Interviewer: The target is a head-tail adaptor protein from Sphingomonas, possibly just one domain of it. Its site combines strands and loops, and the binder is an antibody Fv.

Target: MSGAGLAGLLRERVTVSRGDPVRDAQGGVSAVFAPVGTVWAGCVPDGERRWRIAMRPCDVAVGDRIERVAMQLRVVRVLADPRMPDRITLFAEEEP

Starting binder: VH: EVQLVESGGGLVQPGGSLRLSCAASGFTFGSKFMNWVRQAPGKGLEWVGFIRSKELGDTTEYSTSVKGRFTISRDNSKNTLYLQMNSLRAEDTAVYYCARTYLTRGMDFWGQGTLVTVSS VL: DIQMTQSPSSLSASVGDRVTITCRASSSIDELHWYQQKPGKAPKLLIYDVDELESGVPSRFSGSGSGTDYTLTISSLQPEDFATYYCQQTNSVVQTFGQGTKLEIK

Designer: All structures and effects here come from computation, not experiment. Numbering is sequential along each chain. Binder residues are marked heavy or light; the rest are the target's.

Interviewer: Take heavy phenylalanine 33 to asparagine with heavy leucine 103 to isoleucine. The ring lies against Pro57, Cys58 and Asp59; the leucine meets Val36, Gly37 and Val39, and its backbone bonds to Asp59. Should this mutant keep, gain or lose binding?

Designer: It is likely to lose a great deal. No reliable binding arrangement emerges, and either mutation could be responsible.

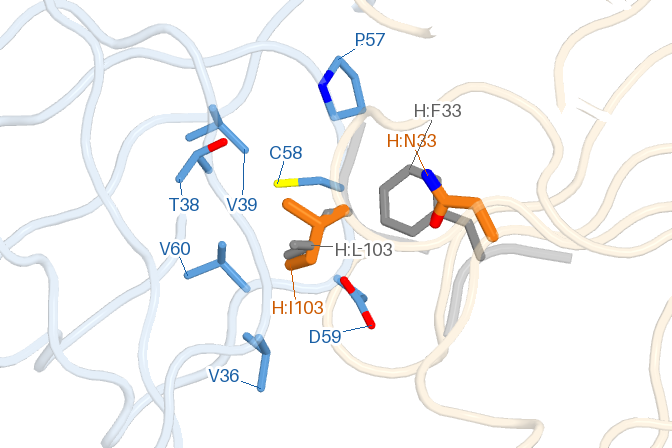
Heavy phenylalanine 33 to asparagine and leucine 103 to isoleucine near Val36 and Pro57, with old side chains gray, new ones orange and target residues blue. These views use one predicted model apiece and draw its polar contacts as dashes; the text goes by what most predictions agree on, which may be fewer bonds.

Interviewer: Would heavy leucine 56 to tryptophan with light aspartate 30 to alanine bind any differently? The leucine contacts Val78, Leu79, Ala80 and Ile88; the aspartate forms a salt bridge with Arg56.

Designer: Yes, far more weakly in the prediction, with no dependable placement. Excess bulk or the lost charge pair might explain it.

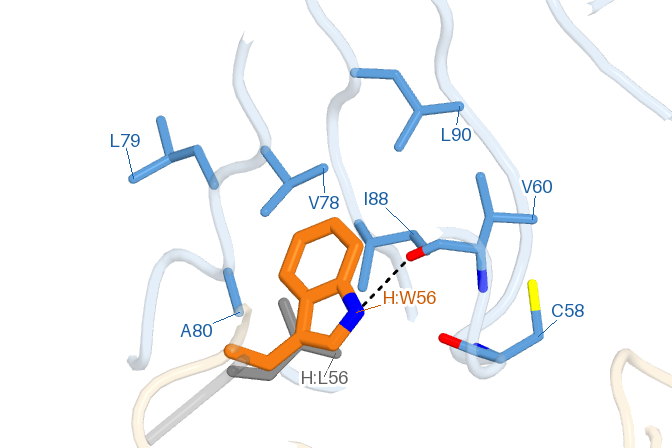
Heavy leucine 56 to tryptophan beside Val78, Ala80 and Ile88.

Interviewer: What would you expect from heavy phenylalanine 33 to arginine with light valine 93 to methionine? The ring covers Pro57 through Asp59, the valine Pro85 and Asp86.

Designer: Expect much weaker binding. The complex is uncertain; arginine may be a poor substitute for a flat hydrophobic face, even near an acid.

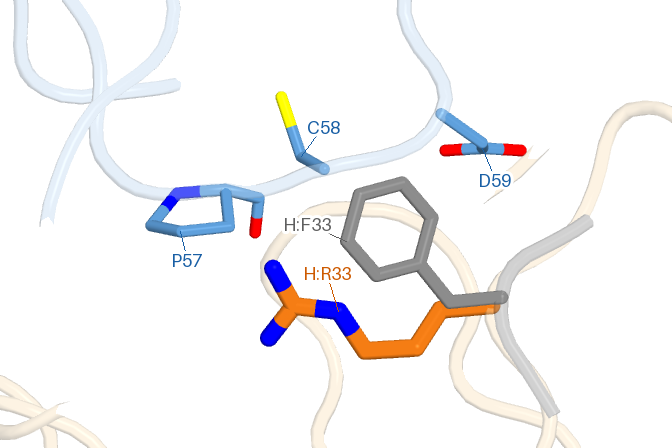
Heavy phenylalanine 33 to arginine, overlaid on the earlier pose beside Pro57 through Asp59.

Interviewer: Light aspartate 49 to asparagine comes with light asparagine 91 to glutamine. The aspartate pairs with Arg13; light Asn91 rests against Arg56 and bonds to it through its backbone. Weaker or stronger?

Designer: Much weaker, most likely, with no convincing fit. Neutralizing the acid or lengthening the amide could loosen the hold on these arginines.

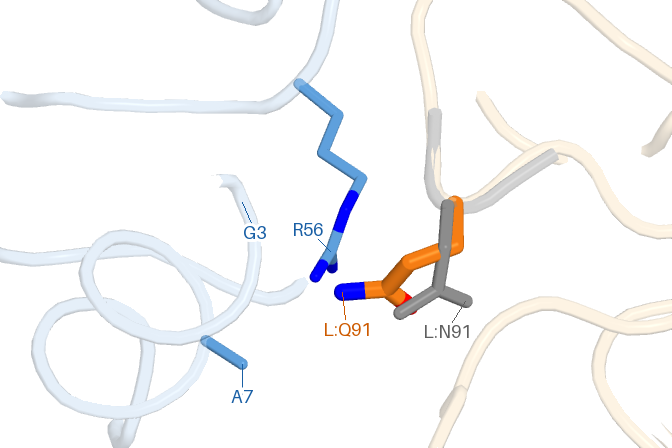
Light asparagine 91 to glutamine, overlaid on the earlier pose near Ala7 and Arg56.

Interviewer: Does heavy glutamate 55 to phenylalanine with light valine 93 to asparagine undermine the incumbent, our best design so far? The glutamate touches Ala61 and Val78 and bonds to Val62's backbone; the valine meets Pro85 and Asp86.

Designer: Yes, severely, as modelled. No clear complex forms, perhaps partly because phenylalanine cannot supply that hydrogen bond.

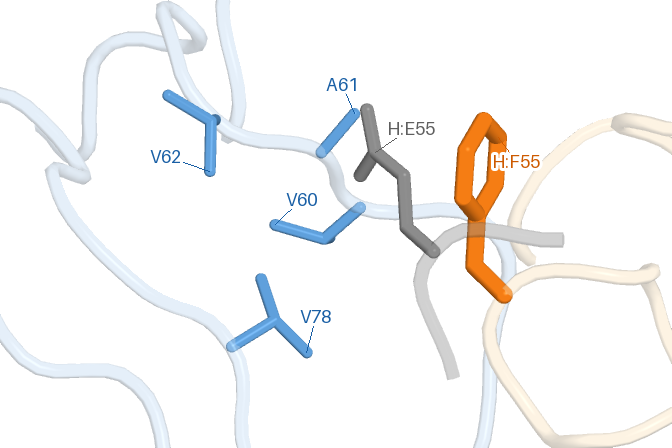
Heavy glutamate 55 to phenylalanine near Ala61, Val62 and Val78.

Interviewer: Is binding enhanced by heavy phenylalanine 33 to glutamate with heavy arginine 105 to serine? The ring covers Pro57 through Asp59, and the arginine bonds to Val36's backbone.

Designer: No, predicted binding is greatly diminished, and the placement is unreliable. Trading the ring for an acid near Asp59 plausibly costs packing and adds repulsion.

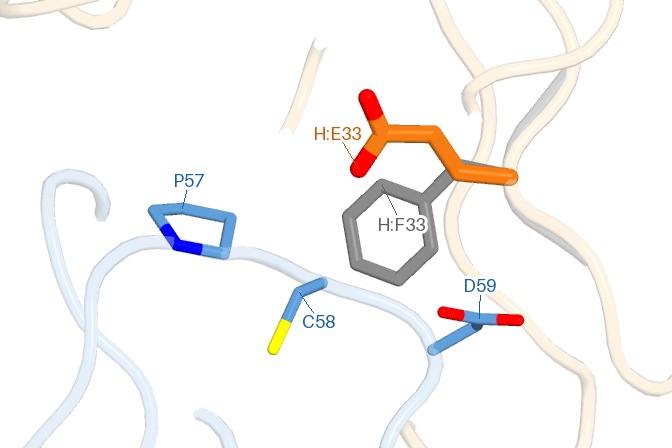
Heavy phenylalanine 33 to glutamate, overlaid on the earlier pose beside Pro57 through Asp59.

Interviewer: Heavy glutamate 55 to valine and heavy arginine 105 to asparagine replace the partners of the Val62 and Val36 backbones. Is binding kept, gained or lost?

Designer: Likely lost, by a wide margin, with no settled arrangement. Valine, like phenylalanine, lacks glutamate's polar tip, which may matter.

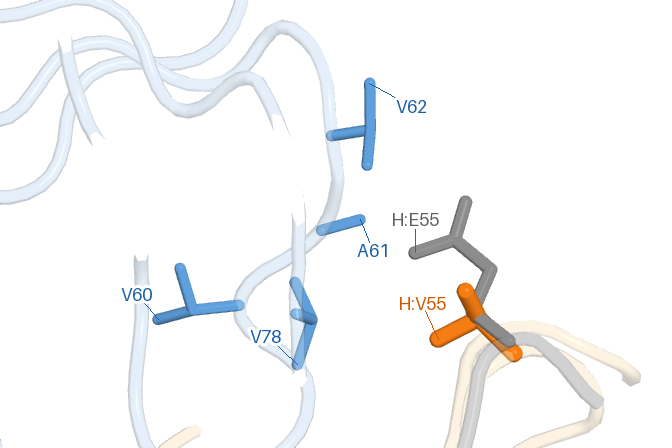
Heavy glutamate 55 to valine near Ala61, Val62 and Val78.

Interviewer: Would heavy tyrosine 102 to glutamate with heavy leucine 103 to isoleucine change binding? The tyrosine bonds to Val36's backbone; the leucine lies over Val36, Gly37 and Val39.

Designer: Yes, it is predicted to be stronger, and this mutant becomes the incumbent. The glutamate has no lasting contact, while the isoleucine nestles among Val16, Val36, Cys58 and Val60. Heavy Arg105 gains bonds to the Arg56 and Pro57 backbones. Isoleucine's shape may suit this hydrophobic patch, and its earlier failure may reflect losing heavy Phe33, but neither mutant isolates it.

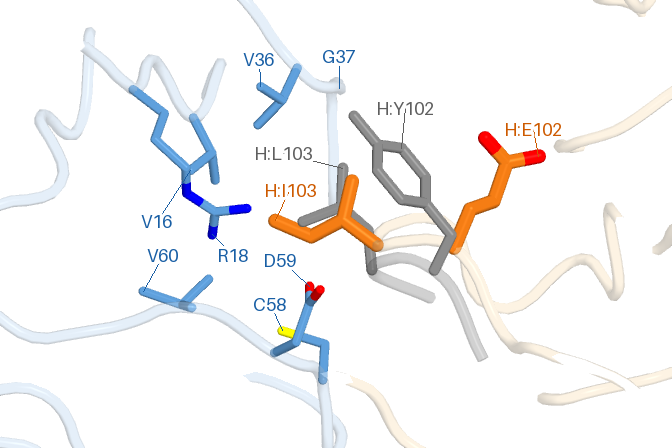
Heavy tyrosine 102 to glutamate and leucine 103 to isoleucine near Val16, Val36 and Val60.

Interviewer: What about heavy threonine 104 to glycine with light threonine 90 to aspartate? The former sits against Gly37; the latter grazes Arg56.

Designer: Expect far weaker binding. Without a trustworthy complex, contacts cannot say why.

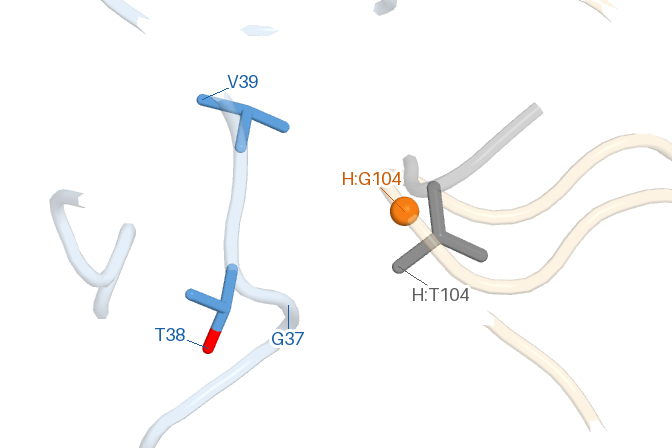
Heavy threonine 104 to glycine beside Gly37, Thr38 and Val39.

Interviewer: Consider heavy leucine 56 to glutamine with light glutamate 31 to aspartate. The leucine now touches Ile88, and the glutamate pairs with Arg56. Weaker or stronger?

Designer: Stronger, most likely, so both mutations are kept. The glutamine bonds to Cys58's backbone while lying against Val78 and Ala80. The shorter acid only brushes Arg56, and heavy Arg105 loses its bonds to Arg56 and Pro57. Glutamine's mix of packing and hydrogen bonding may outweigh those losses, though the credit cannot be separated.

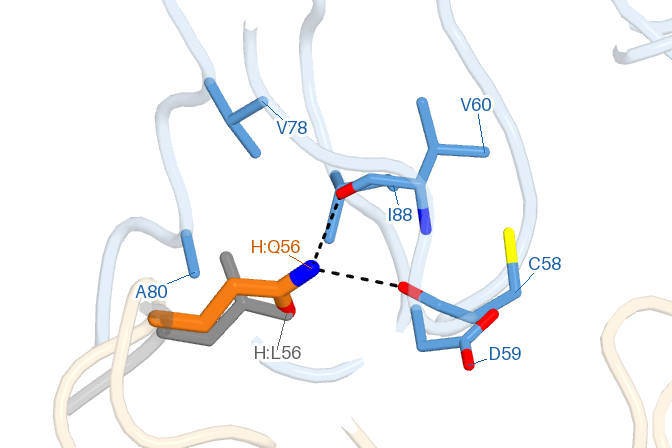
Heavy leucine 56 to glutamine near Cys58, Val78 and Ala80.

Interviewer: Does heavy arginine 105 to lysine with light asparagine 91 to histidine undermine the incumbent? The arginine presses against the similarly charged Arg56, to which the asparagine's backbone bonds.

Designer: Yes, predicted binding falls. Yet the lysine bonds to Val36's backbone, the histidine adds a bond to Arg56, and heavy Glu102 pairs with Arg18. These contacts do not explain the decline.

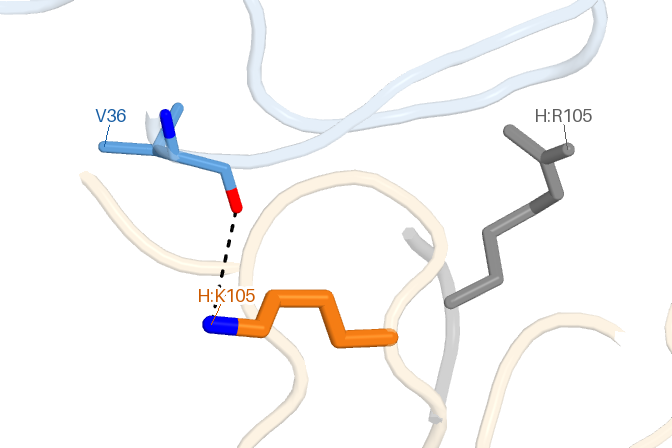
Heavy arginine 105 to lysine near Val36, with the old binder overlaid on the new pose.

Interviewer: Is binding enhanced by light threonine 90 to aspartate with light asparagine 91 to histidine? The threonine skims Arg56, and the asparagine's backbone bonds to it.

Designer: No, it is sharply diminished in the model. The aspartate's backbone now bonds to Arg56, while the histidine hardly reaches Ala7 or Arg56. Heavy Glu102 pairs with Arg18 but also nears the like-charged Asp59. Both mutants carrying light Asp90 fare badly, suggesting an acid is unwelcome there.

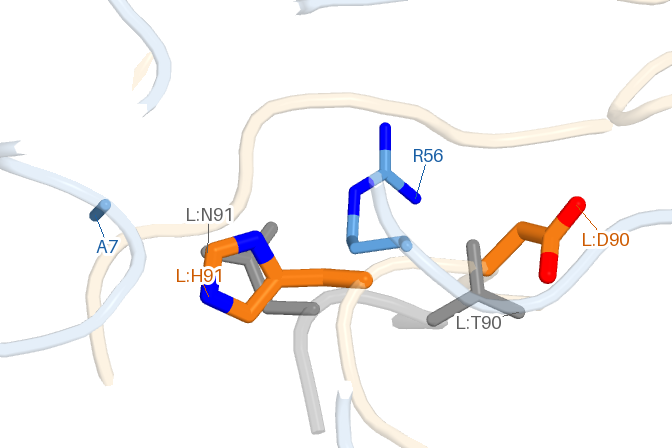
Light threonine 90 to aspartate and asparagine 91 to histidine near Ala7 and Arg56.

Interviewer: Should heavy isoleucine 103 to proline with light aspartate 31 to serine keep, gain or lose binding? The isoleucine contacts Val36, Gly37 and Cys58 through Val60; the aspartate brushes Arg56.

Designer: A large loss is likely, with no reliable docking. Proline might distort the loop and cover the hydrophobic patch less well, while serine removes a charge near Arg56.

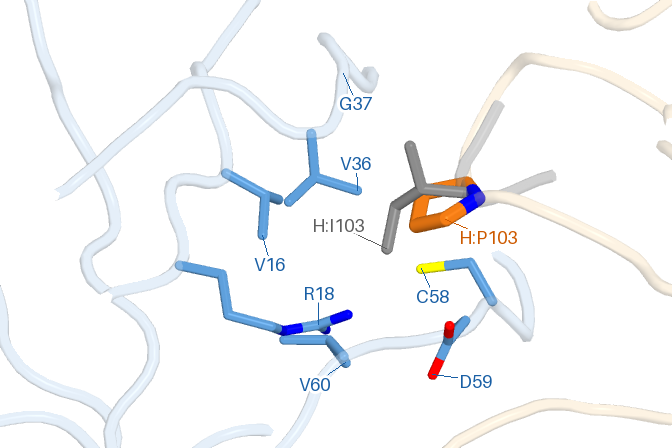
Heavy isoleucine 103 to proline among Val16, Val36, Cys58 and Val60.

Interviewer: Would heavy lysine 32 to asparagine with heavy arginine 105 to lysine bind differently? Heavy Lys32 pairs with Asp59 close to Arg18; the arginine adjoins Arg56.

Designer: Yes, much more weakly, as computed. The arrangement is uncertain, but losing the Asp59 salt bridge is a plausible cause.

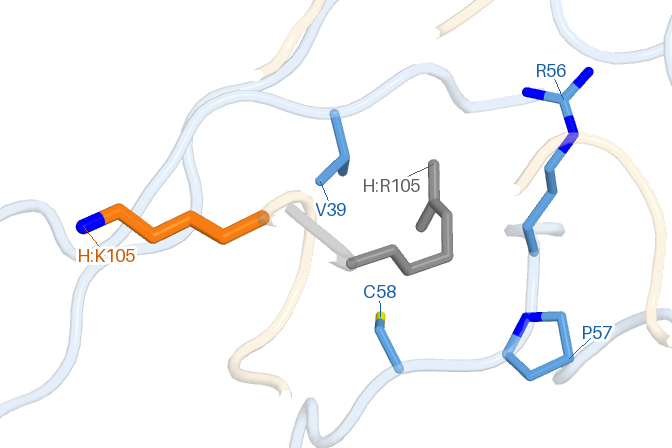
Heavy arginine 105 to lysine, overlaid on the earlier pose near Val39 and Arg56.

Interviewer: What do you expect from heavy phenylalanine 50 to tyrosine with heavy arginine 105 to valine? The ring grazes Pro57, and the arginine leans on Arg56.

Designer: Weaker binding, probably. The tyrosine still just grazes Pro57, the valine finds no stable partner, heavy Ile103 leaves Val60, and heavy Glu102 approaches Asp59. Poorer packing and new repulsion may outweigh relief from the neighbouring positive charges.

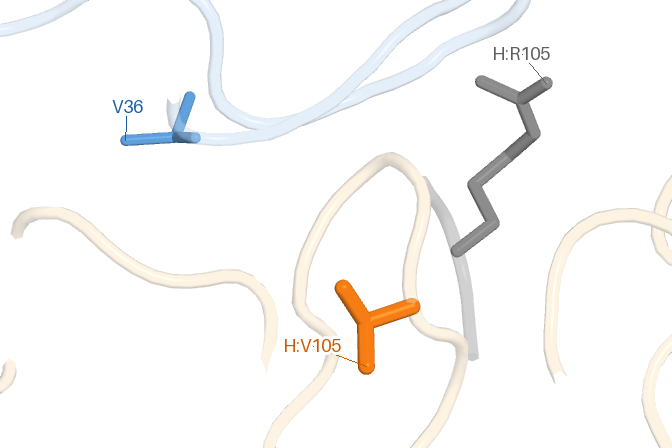
Heavy arginine 105 to valine near Val36, with the old binder overlaid on the new pose.

Interviewer: Take heavy threonine 101 to proline with heavy threonine 104 to glycine. The first has no regular target contact; the second skims Gly37 through Val39. Weaker or stronger?

Designer: Stronger, most likely, and both join the incumbent. The proline makes no lasting contact, and the glycine merely brushes Thr38 and Val39. However, heavy Lys32 settles against Asp59, heavy Phe33's backbone bonds to it, heavy Glu102 meets Val36, and heavy Arg105 leaves Arg56. Proline restricts a backbone and glycine frees it, so loop reshaping may be responsible. The glycine's earlier failure could stem from light Asp90.

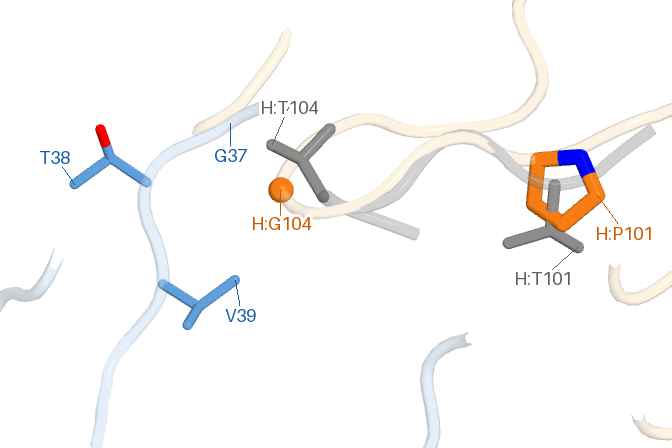
Heavy threonine 101 to proline and threonine 104 to glycine, with Gly37 through Val39.

Interviewer: Does heavy serine 31 to proline with heavy arginine 52 to serine undermine the incumbent? The serine scarcely reaches Asp59; the arginine bonds to Pro85's backbone.

Designer: Yes, binding is expected to weaken. The proline stays marginal, heavy Ser52 holds nothing steadily, and packing is lost between heavy Gln56 and Ala80 and between light Asn91 and Arg56. Serine is presumably too short to reach Pro85.

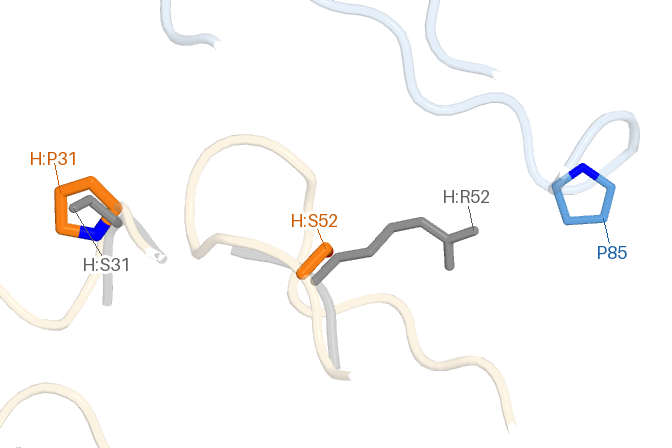
Heavy serine 31 to proline and arginine 52 to serine, with Pro85.

Interviewer: Is binding enhanced by heavy phenylalanine 33 to asparagine with heavy arginine 52 to proline? The originals engage Pro57 through Asp59 and Pro85's backbone, respectively.

Designer: No, predicted binding drops steeply, leaving no credible complex. Removing the ring and the hydrogen bond together may release both target loops.

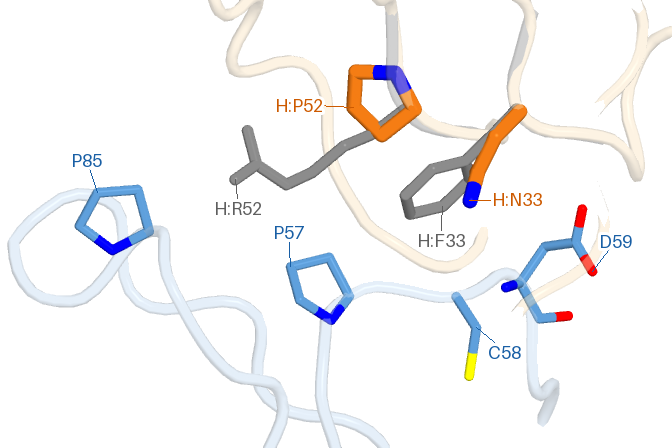
Heavy phenylalanine 33 to asparagine and arginine 52 to proline, overlaid on the earlier pose near Pro57 and Pro85.

Interviewer: Which design is best overall?

Designer: The one carrying heavy Gln56, Pro101, Glu102, Ile103 and Gly104 with light Asp31. It is predicted to bind far better than the start, with a confidently modelled interface.

Final binder: VH: EVQLVESGGGLVQPGGSLRLSCAASGFTFGSKFMNWVRQAPGKGLEWVGFIRSKEQGDTTEYSTSVKGRFTISRDNSKNTLYLQMNSLRAEDTAVYYCARPEIGRGMDFWGQGTLVTVSS VL: DIQMTQSPSSLSASVGDRVTITCRASSSIDDLHWYQQKPGKAPKLLIYDVDELESGVPSRFSGSGSGTDYTLTISSLQPEDFATYYCQQTNSVVQTFGQGTKLEIK

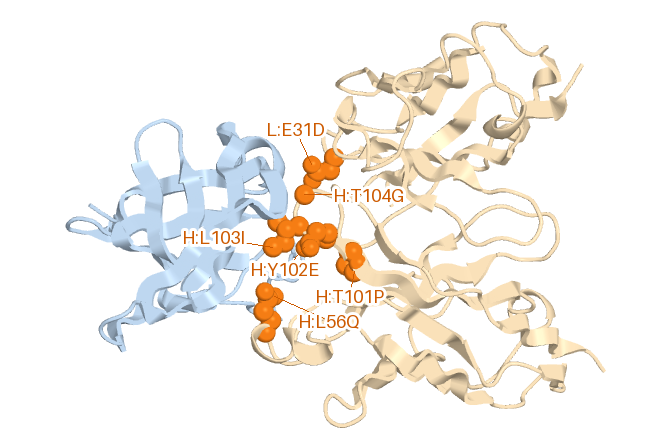
The final complex, with target pale blue, binder pale orange and side chains changed from the start as orange spheres.

Interviewer: What does this target want from a binder?

Designer: The predictions favor an aromatic ring at heavy 33 over Pro57 through Asp59, and a branched hydrophobic side chain at heavy 103 among Val16, Val36 and Val60. Around these they favor complementary charges: heavy Lys32 for Asp59, light Asp49 for Arg13, and light Asp30 and Asp31, both paired with Arg56 in the final model. Long polar side chains, heavy Arg52, Glu55 and Gln56, reach the target's backbone, while heavy Pro101 and Gly104 together seem to help through loop shape.

They disfavor replacing heavy Phe33, removing those charge or backbone partners, and placing tryptophan at heavy 56, proline at heavy 103, aspartate at light 90 or larger residues at light 91. Every mutant replacing heavy Arg105 also falls behind. Because all mutations come in pairs, each single-position preference remains an inference.